# Side-chain replacements in a minibinder against a GxxExxY protein

The target is a GxxExxY protein from Hyphomicrobiales.

Target sequence: MTLRLLHLRGLIETARLDLSTEKATQADIEALFTARLQPGSIIREARLSAADIPDFLVGDVVVEVKIGGSAAEILRQLDRYAQHDRVGSLLLVTNVPMRLPQAIRGKPAAVARLGVSWI

Starting binder sequence: QGYNADEMTPAQRLAFYQALARFFDELERTGRLAEIEREEDFDEIMEADFEDFLRRNPEAARRIRRR

The two are predicted to dock like this:
Amino acid sequence: MTLRLLHLRGLIETARLDLSTEKATQADIEALFTARLQPGSIIREARLSAADIPDFLVGDVVVEVKIGGSAAEILRQLDRYAQHDRVGSLLLVTNVPMRLPQAIRGKPAAVARLGVSWI
Amino acid sequence: QGYNADEMTPAQRLAFYQALARFFDELERTGRLAEIEREEDFDEIMEADFEDFLRRNPEAARRIRRR
Repeated sequence: MTLRLLHLRGLIETARLDLSTEKATQADIEALFTARLQPGSIIREARLSAADIPDFLVGDVVVEVKIGGSAAEILRQLDRYAQHDRVGSLLLVTNVPMRLPQAIRGKPAAVARLGVSWI
Repeated sequence: QGYNADEMTPAQRLAFYQALARFFDELERTGRLAEIEREEDFDEIMEADFEDFLRRNPEAARRIRRR
């Protein structure tokens, strides 16, 4: 697992995010990344292809937000993203109680858990 | 590789995330992150730089290692 992936996971897991809707969570994460990262490193709704548009691409890290949903469908979506050469690693941000393999198509993958408050 | 936040106590994990945040802020502020990202051994360089960061900031290192 890379230090960049752990850094992004840490930013999310230590933030207080609006979890009322997926859209609200995404907006709070965008504000968080904008406040903490270089502005040019963040791409919102990054078009990897016509069909593959992750919520964020931060450098080469895909960040995908899921509020609810099935673990199998989520994993299939991350697998599609992992096929792209632009993607070096994957961060799933979710409230779904699921695990990821340590790598997807040889690319490091991690989960940032929502709904775990700090402090 | 060498850091497993899932095996840390909550206090150690928070200290680790705080140290990472400071480290990446420094890399971005100094332009070092862009230099490292050009290298094939990017992850190894970044890990070495983080270890150097912890040596320069022993209080942060102690909080990560303390139970």

All structures and binding changes described here come from computational prediction, and none has been measured.

## 1. P10A

Binder P10, in helix 1, only grazes target W118. With alanine there, binding is predicted to be on par with the starting design, which remains the working design. A10 grazes the same tryptophan, so the proline ring probably adds little to the interface.

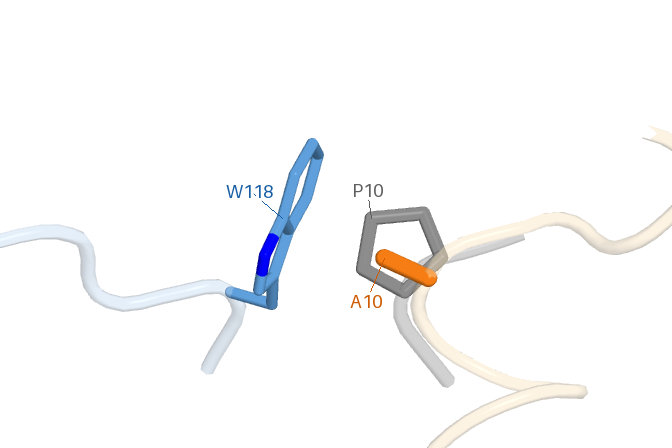
P10A beside target W118, with the old side chain in gray, the new one in orange and target residues in blue. In every panel, a dashed line is a polar contact in that particular model; the discussion ignores those that don't recur across predictions.

## 2. F50W

Binder F50, in helix 3, rests against target L3. Predicted affinity is maintained after the replacement, and the working design keeps F50. Tryptophan meets the same leucine, apparently gaining nothing from its larger ring.

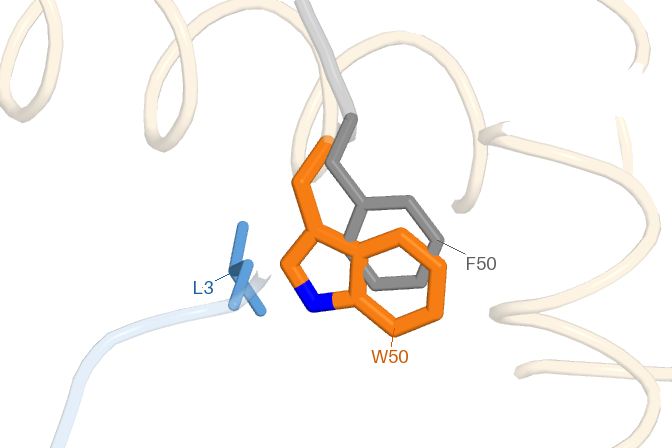
F50W beside target L3.

## 3. M46I

Binder M46, also in helix 3, lies against target L3. The replacement reinforces the modelled interaction, and I46 enters the working design.

Isoleucine keeps the leucine contact, while target R4 gains packing from binder F42 and loses its salt bridge to binder E37. The shorter, less flexible side chain may seat helix 3 more favorably.

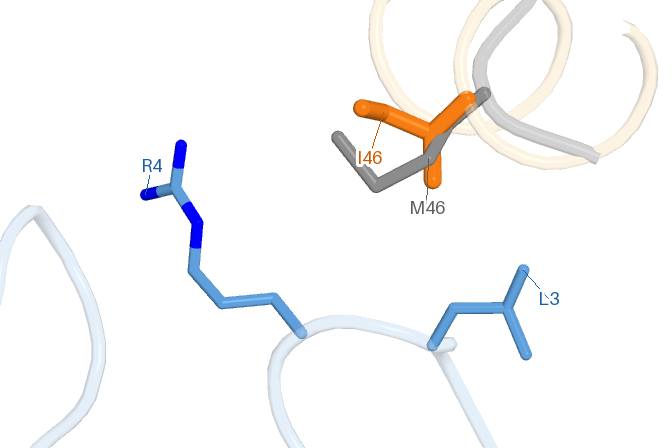
M46I with target L3 and R4.

## 4. F50W

Binder F50, still touching target L3, is now replaced with I46 present. This variant is likely a poorer binder than the working design, according to the prediction, and is dropped.

W50 still reaches target L3, and binder R13 gains a salt bridge to target E13, but binder D43 leaves target T2. Positions 46 and 50 are a helical turn apart, so isoleucine may accommodate the large ring less readily than methionine does. A replacement tolerated in one background can be costly in another.

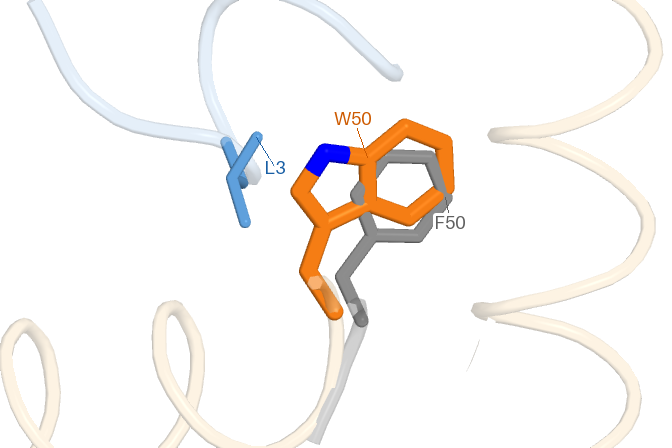
F50W shown with target L3.

## 5. E7A

Binder E7 sits in a loop and has no persistent contact with the target. The replacement improves predicted affinity and is carried forward. A7 makes no lasting contact either, so the contacts do not explain the gain.

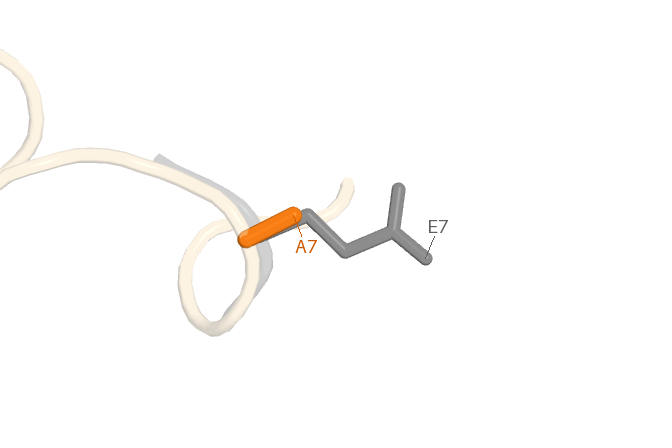
E7A, with no target residue near enough to be drawn.

## 6. F16V/A21T

In helix 1, binder F16 leans on target L6, and binder A21 brushes target H7 and R36. The variant is predicted to bind far more loosely than the working design, and neither replacement is kept.

V16 still meets target L6, and T21 adds a faint touch on target L11. Binder Y17 and L20 gain packing with target L6 and H7, respectively, while binder D6 loses its salt bridge to target R9. Valine may underfill the ring's space, and both new residues are β-branched, which helices often disfavor. Their separate effects are unknown.

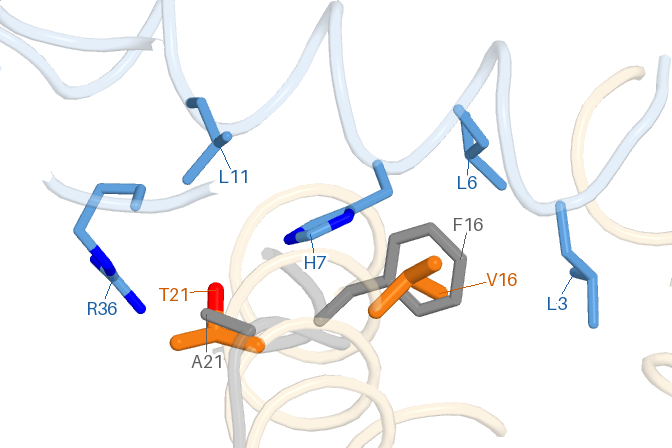
F16V/A21T with target L3, L6, H7, L11 and R36.

## 7. F24V/F42D

Binder F24, in helix 1, spans target L3, R4 and H7, while binder F42, in helix 3, lies along target R4. Computed affinity decreases sharply, so the working design keeps both rings.

V24 no longer reaches target R4, D42 has no stable partner on the target, and the binder shifts. New contacts appear, including salt bridges to target R4 and E13, but binder Y3, D6 and F16 let go of target L3, R9 and L6, respectively. The new contacts seem unable to make up for lost aromatic packing, though neither replacement can be blamed alone.

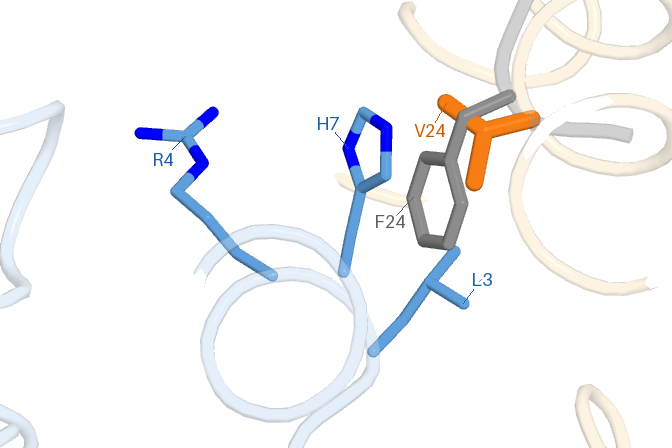
F24V with target L3, R4 and H7.

## 8. L14R/A21D

Both positions are in helix 1, where binder L14 sits against target W118 and binder A21 skims target H7 and R36. The pair severely undermines the modelled interaction and is discarded.

D21 forms a hydrogen bond to target H7 and a salt bridge to target R36. However, R14 makes no lasting contact, binder R13 and Y17 both lose target W118, and Y17 also loses target T14. Uncovering the tryptophan may cost more than the polar bonds return, or stripping water from the aspartate may itself be costly.

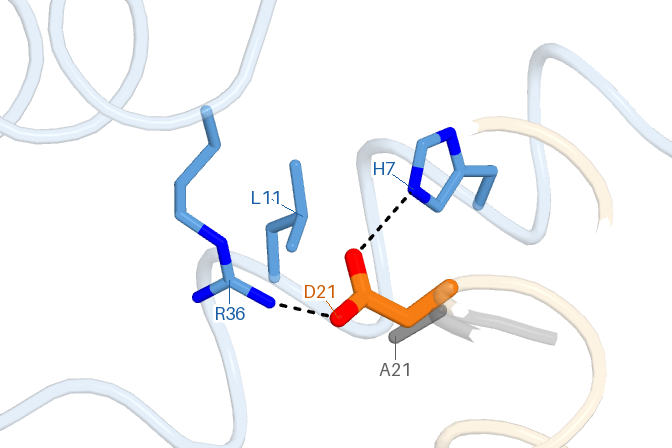
A21D with target H7, L11 and R36.

## 9. Y17S/E37T

Binder Y17, in helix 1, hydrogen-bonds to target R9 and E13 and covers target G10, T14 and W118. Binder E37, in helix 2, has no consistent target contact. The variant is expected to be a much poorer binder than the working design and is set aside.

The prediction cannot place this binder reliably, so its contacts cannot be read. Loss of the well-connected tyrosine is the likelier cause, although E37T may contribute.

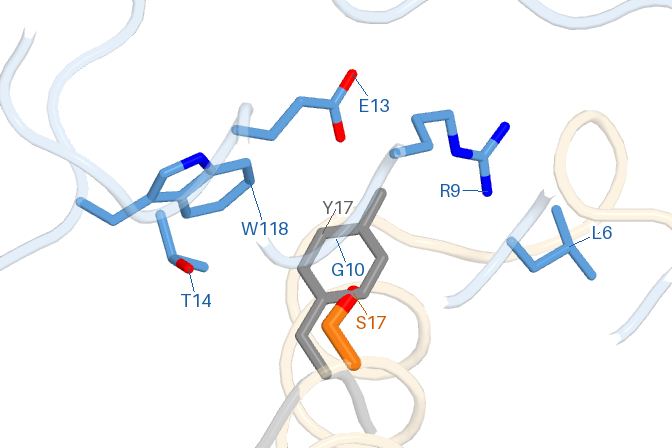
Y17S with target L6, R9, G10, E13, T14 and W118.

## 10. D43E

Binder D43, in helix 3, touches target T2. The replacement leaves predicted affinity about where it was, and D43 stays. Glutamate preserves both the charge and the threonine contact, which may be why little changes even though binder L20 loses target L3.

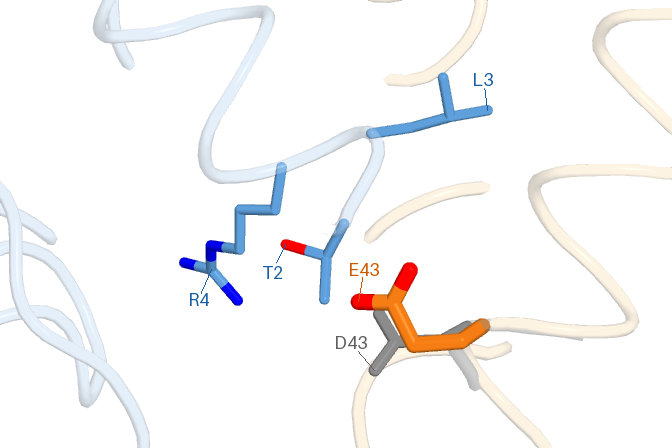
D43E with target T2, L3 and R4.

## 11. F42Y/F50Q

In helix 3, binder F42 and F50 rest on target R4 and L3, respectively. Binding is predicted to be looser than in the working design, which retains both phenylalanines.

Each new residue keeps its partner, but binder Y3 and L20 lose target L3, with L20 now meeting target H7. Polar glutamine is plausibly a poorer neighbor for leucine, although the added hydroxyl at position 42 could also matter.

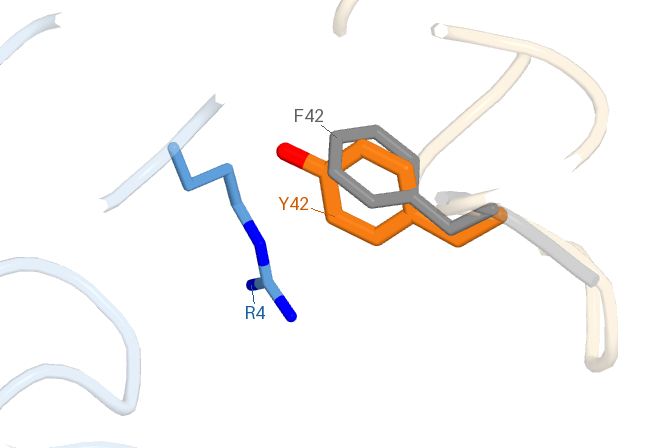
F42Y beside target R4.

## 12. Q1S

Binder Q1, in the N-terminal loop, has no regular partner on the target. Predicted affinity increases with serine, and S1 joins the working design.

S1 hydrogen-bonds to the backbone of target M1, including through its own backbone. It also settles against target L3, a contact that binder Y3 loses in this model. The small side chain probably lets the two chain ends approach closely enough to pair.

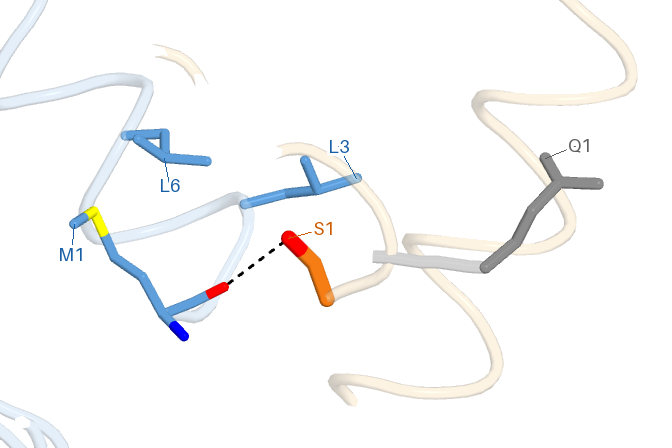
Q1S with target M1, L3 and L6, the old binder superimposed on the new pose.

## 13. E28M/E39G

Binder E28, in helix 1, lies against target Q38 and hydrogen-bonds to its backbone. Binder E39, in a loop, makes no sustained target contact. Together the replacements strengthen the modelled interaction, and both are carried forward.

M28 gives up the hydrogen bond but contacts target L37 as well as Q38, and binder I46 now reaches target R4. G39 remains without a partner. Methionine may suit the leucine better, while glycine could relax the loop, so the credit cannot be divided.

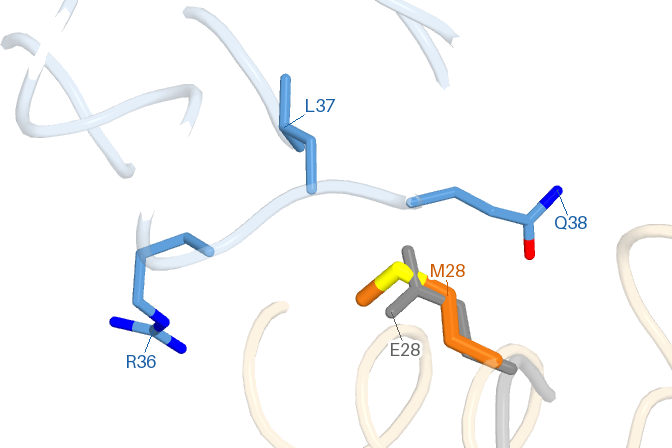
E28M with target R36, L37 and Q38.

## 14. M28Q

Binder M28 lies across target loop residues L37 and Q38. The glutamine variant is expected to bind about as well as the working design, which keeps M28.

Q28 retains both contacts and adds a hydrogen bond to the backbone of target R36. A long, uncharged side chain seems sufficient here, whether or not it is hydrophobic.

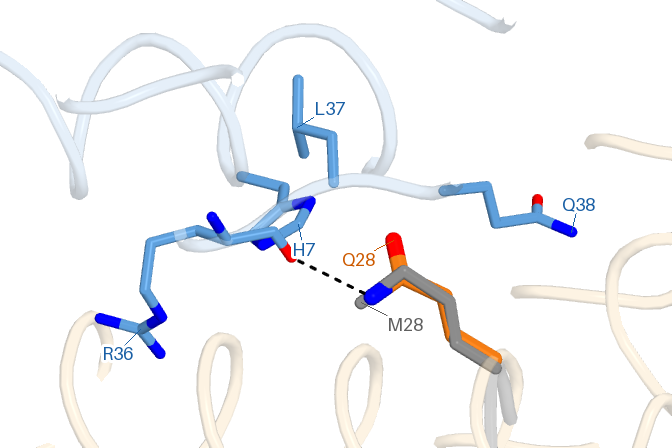
M28Q with target H7, R36, L37 and Q38.

## 15. Y17N

Binder Y17, which bonds to target R9 and E13 and covers target G10, T14 and W118, is now replaced alone. The change weakens predicted affinity and is not adopted.

N17 holds only target G10 and E13. Binder R13 gains a salt bridge to target E13, but binder S1 loses its backbone pairing with target M1 and its contact with target L3. Asparagine appears too short to cover the tyrosine's patch, a reading that also fits the serine in variant 9.

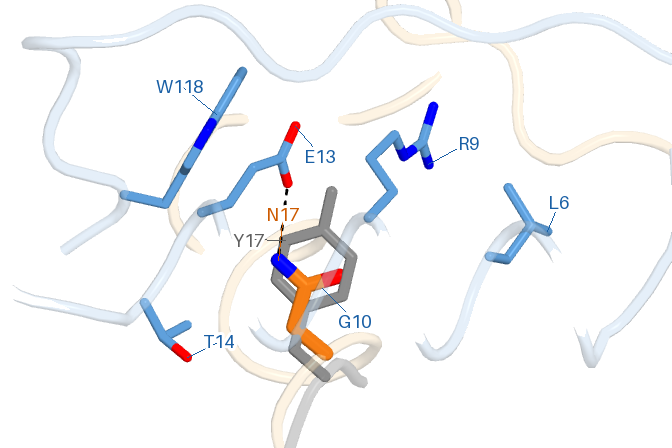
Y17N with target L6, R9, G10, E13, T14 and W118.

## 16. F16Y

Binder F16 presents its ring to target L6. With a hydroxyl added, the binder is predicted to hold more loosely than the working design, so F16 stays.

Y16 still meets the leucine, and binder E37 gains a hydrogen bond to target Q38, but binder S1 loses its hold on target M1 and L3. Taken with variant 6, this suggests a site suited to phenylalanine's size and nonpolar edge.

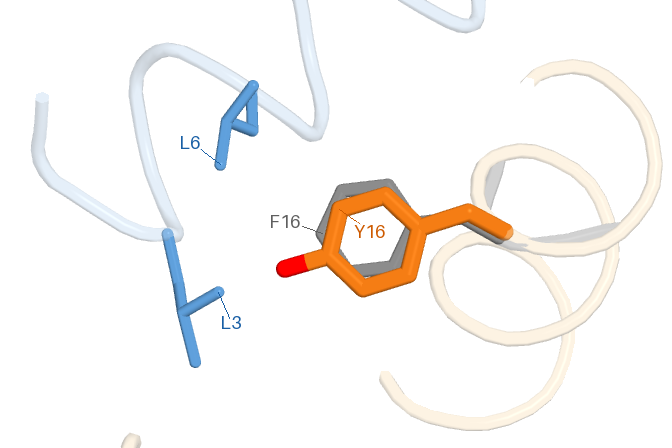
F16Y with target L3 and L6.

## 17. E47P

Binder E47, in helix 3, flanks target L3. Proline undermines the computed interaction, and the working design is unchanged.

P47 still touches the leucine, but binder F24 loses target R4, and binder D43 loses both its contact with target T2 and a salt bridge to target R4. Proline lacks the amide hydrogen used in helical bonding, so it may distort helix 3 and displace its neighbors.

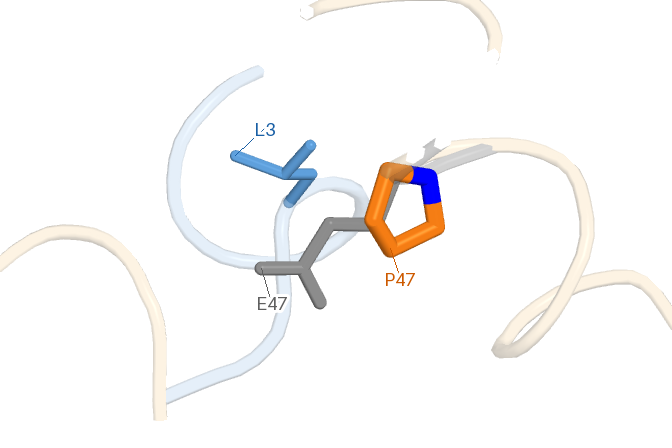
E47P beside target L3.

## 18. F24I/E47M

Binder F24 contacts target L3, R4 and H7, and binder E47 touches target L3. Predicted affinity falls steeply relative to the working design, and both replacements are dropped.

I24 reaches only target H7, and M47 has no lasting contact. Binder S1 and D43 also lose contacts near the target's N-terminus, while new ones form with target R4, E13 and W118. As in variant 7, a branched aliphatic residue seems unable to replace the broad ring, but both variants carry a second change.

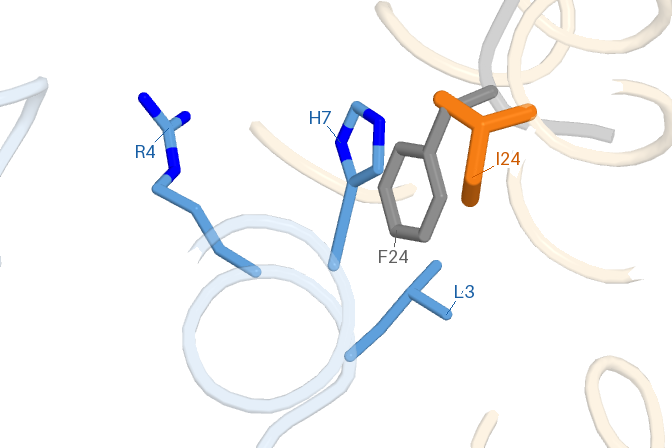
F24I with target L3, R4 and H7.

## The resulting design

The best design overall carries Q1S/E7A/E28M/E39G/M46I. It is predicted to bind far better than the starting design, and its interface is modelled with confidence.

Final binder sequence: SGYNADAMTPAQRLAFYQALARFFDELMRTGRLAEIERGEDFDEIIEADFEDFLRRNPEAARRIRRR

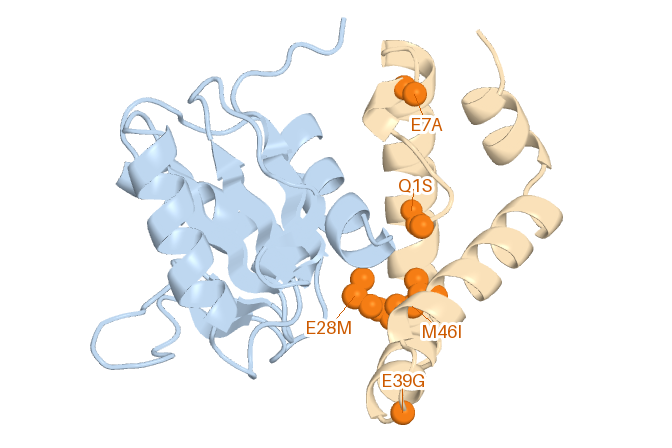
The whole final complex, with the target in pale blue, the binder in pale orange and side chains that differ from the start as orange spheres.

## What this target wants from a binder

The predictions favor a largely nonpolar surface against target L3, R4, L6 and H7. Binder F16, L20 and F24 supply it from helix 1, and I46 and F50 from helix 3, with D43, E47 and loop residue Y3 alongside in the final model. Phenylalanine is favored at positions 16 and 50, and probably at 24 and 42, which are changed only in pairs. Isoleucine is preferred to methionine at 46.

Further along the target helix, the predictions favor tyrosine at binder position 17, where it combines broad packing with hydrogen bonds to target R9 and E13. Binder R13 and L14 help it cover target W118, while binder D6 and D25 form salt bridges to target R9 and R36, respectively.

At the edges, serine at binder position 1 pairs with the backbone of target M1, and methionine or glutamine at 28 suits target L37 and Q38. Alanine is preferred to glutamate at binder position 7, for reasons the contacts do not reveal.

The predictions argue against shrinking the interface aromatics, adding a hydroxyl at binder position 16, combining W50 with I46, or placing proline at 47. They also caution against trading packing for salt bridges, since several variants gain an ion pair and still lose predicted affinity.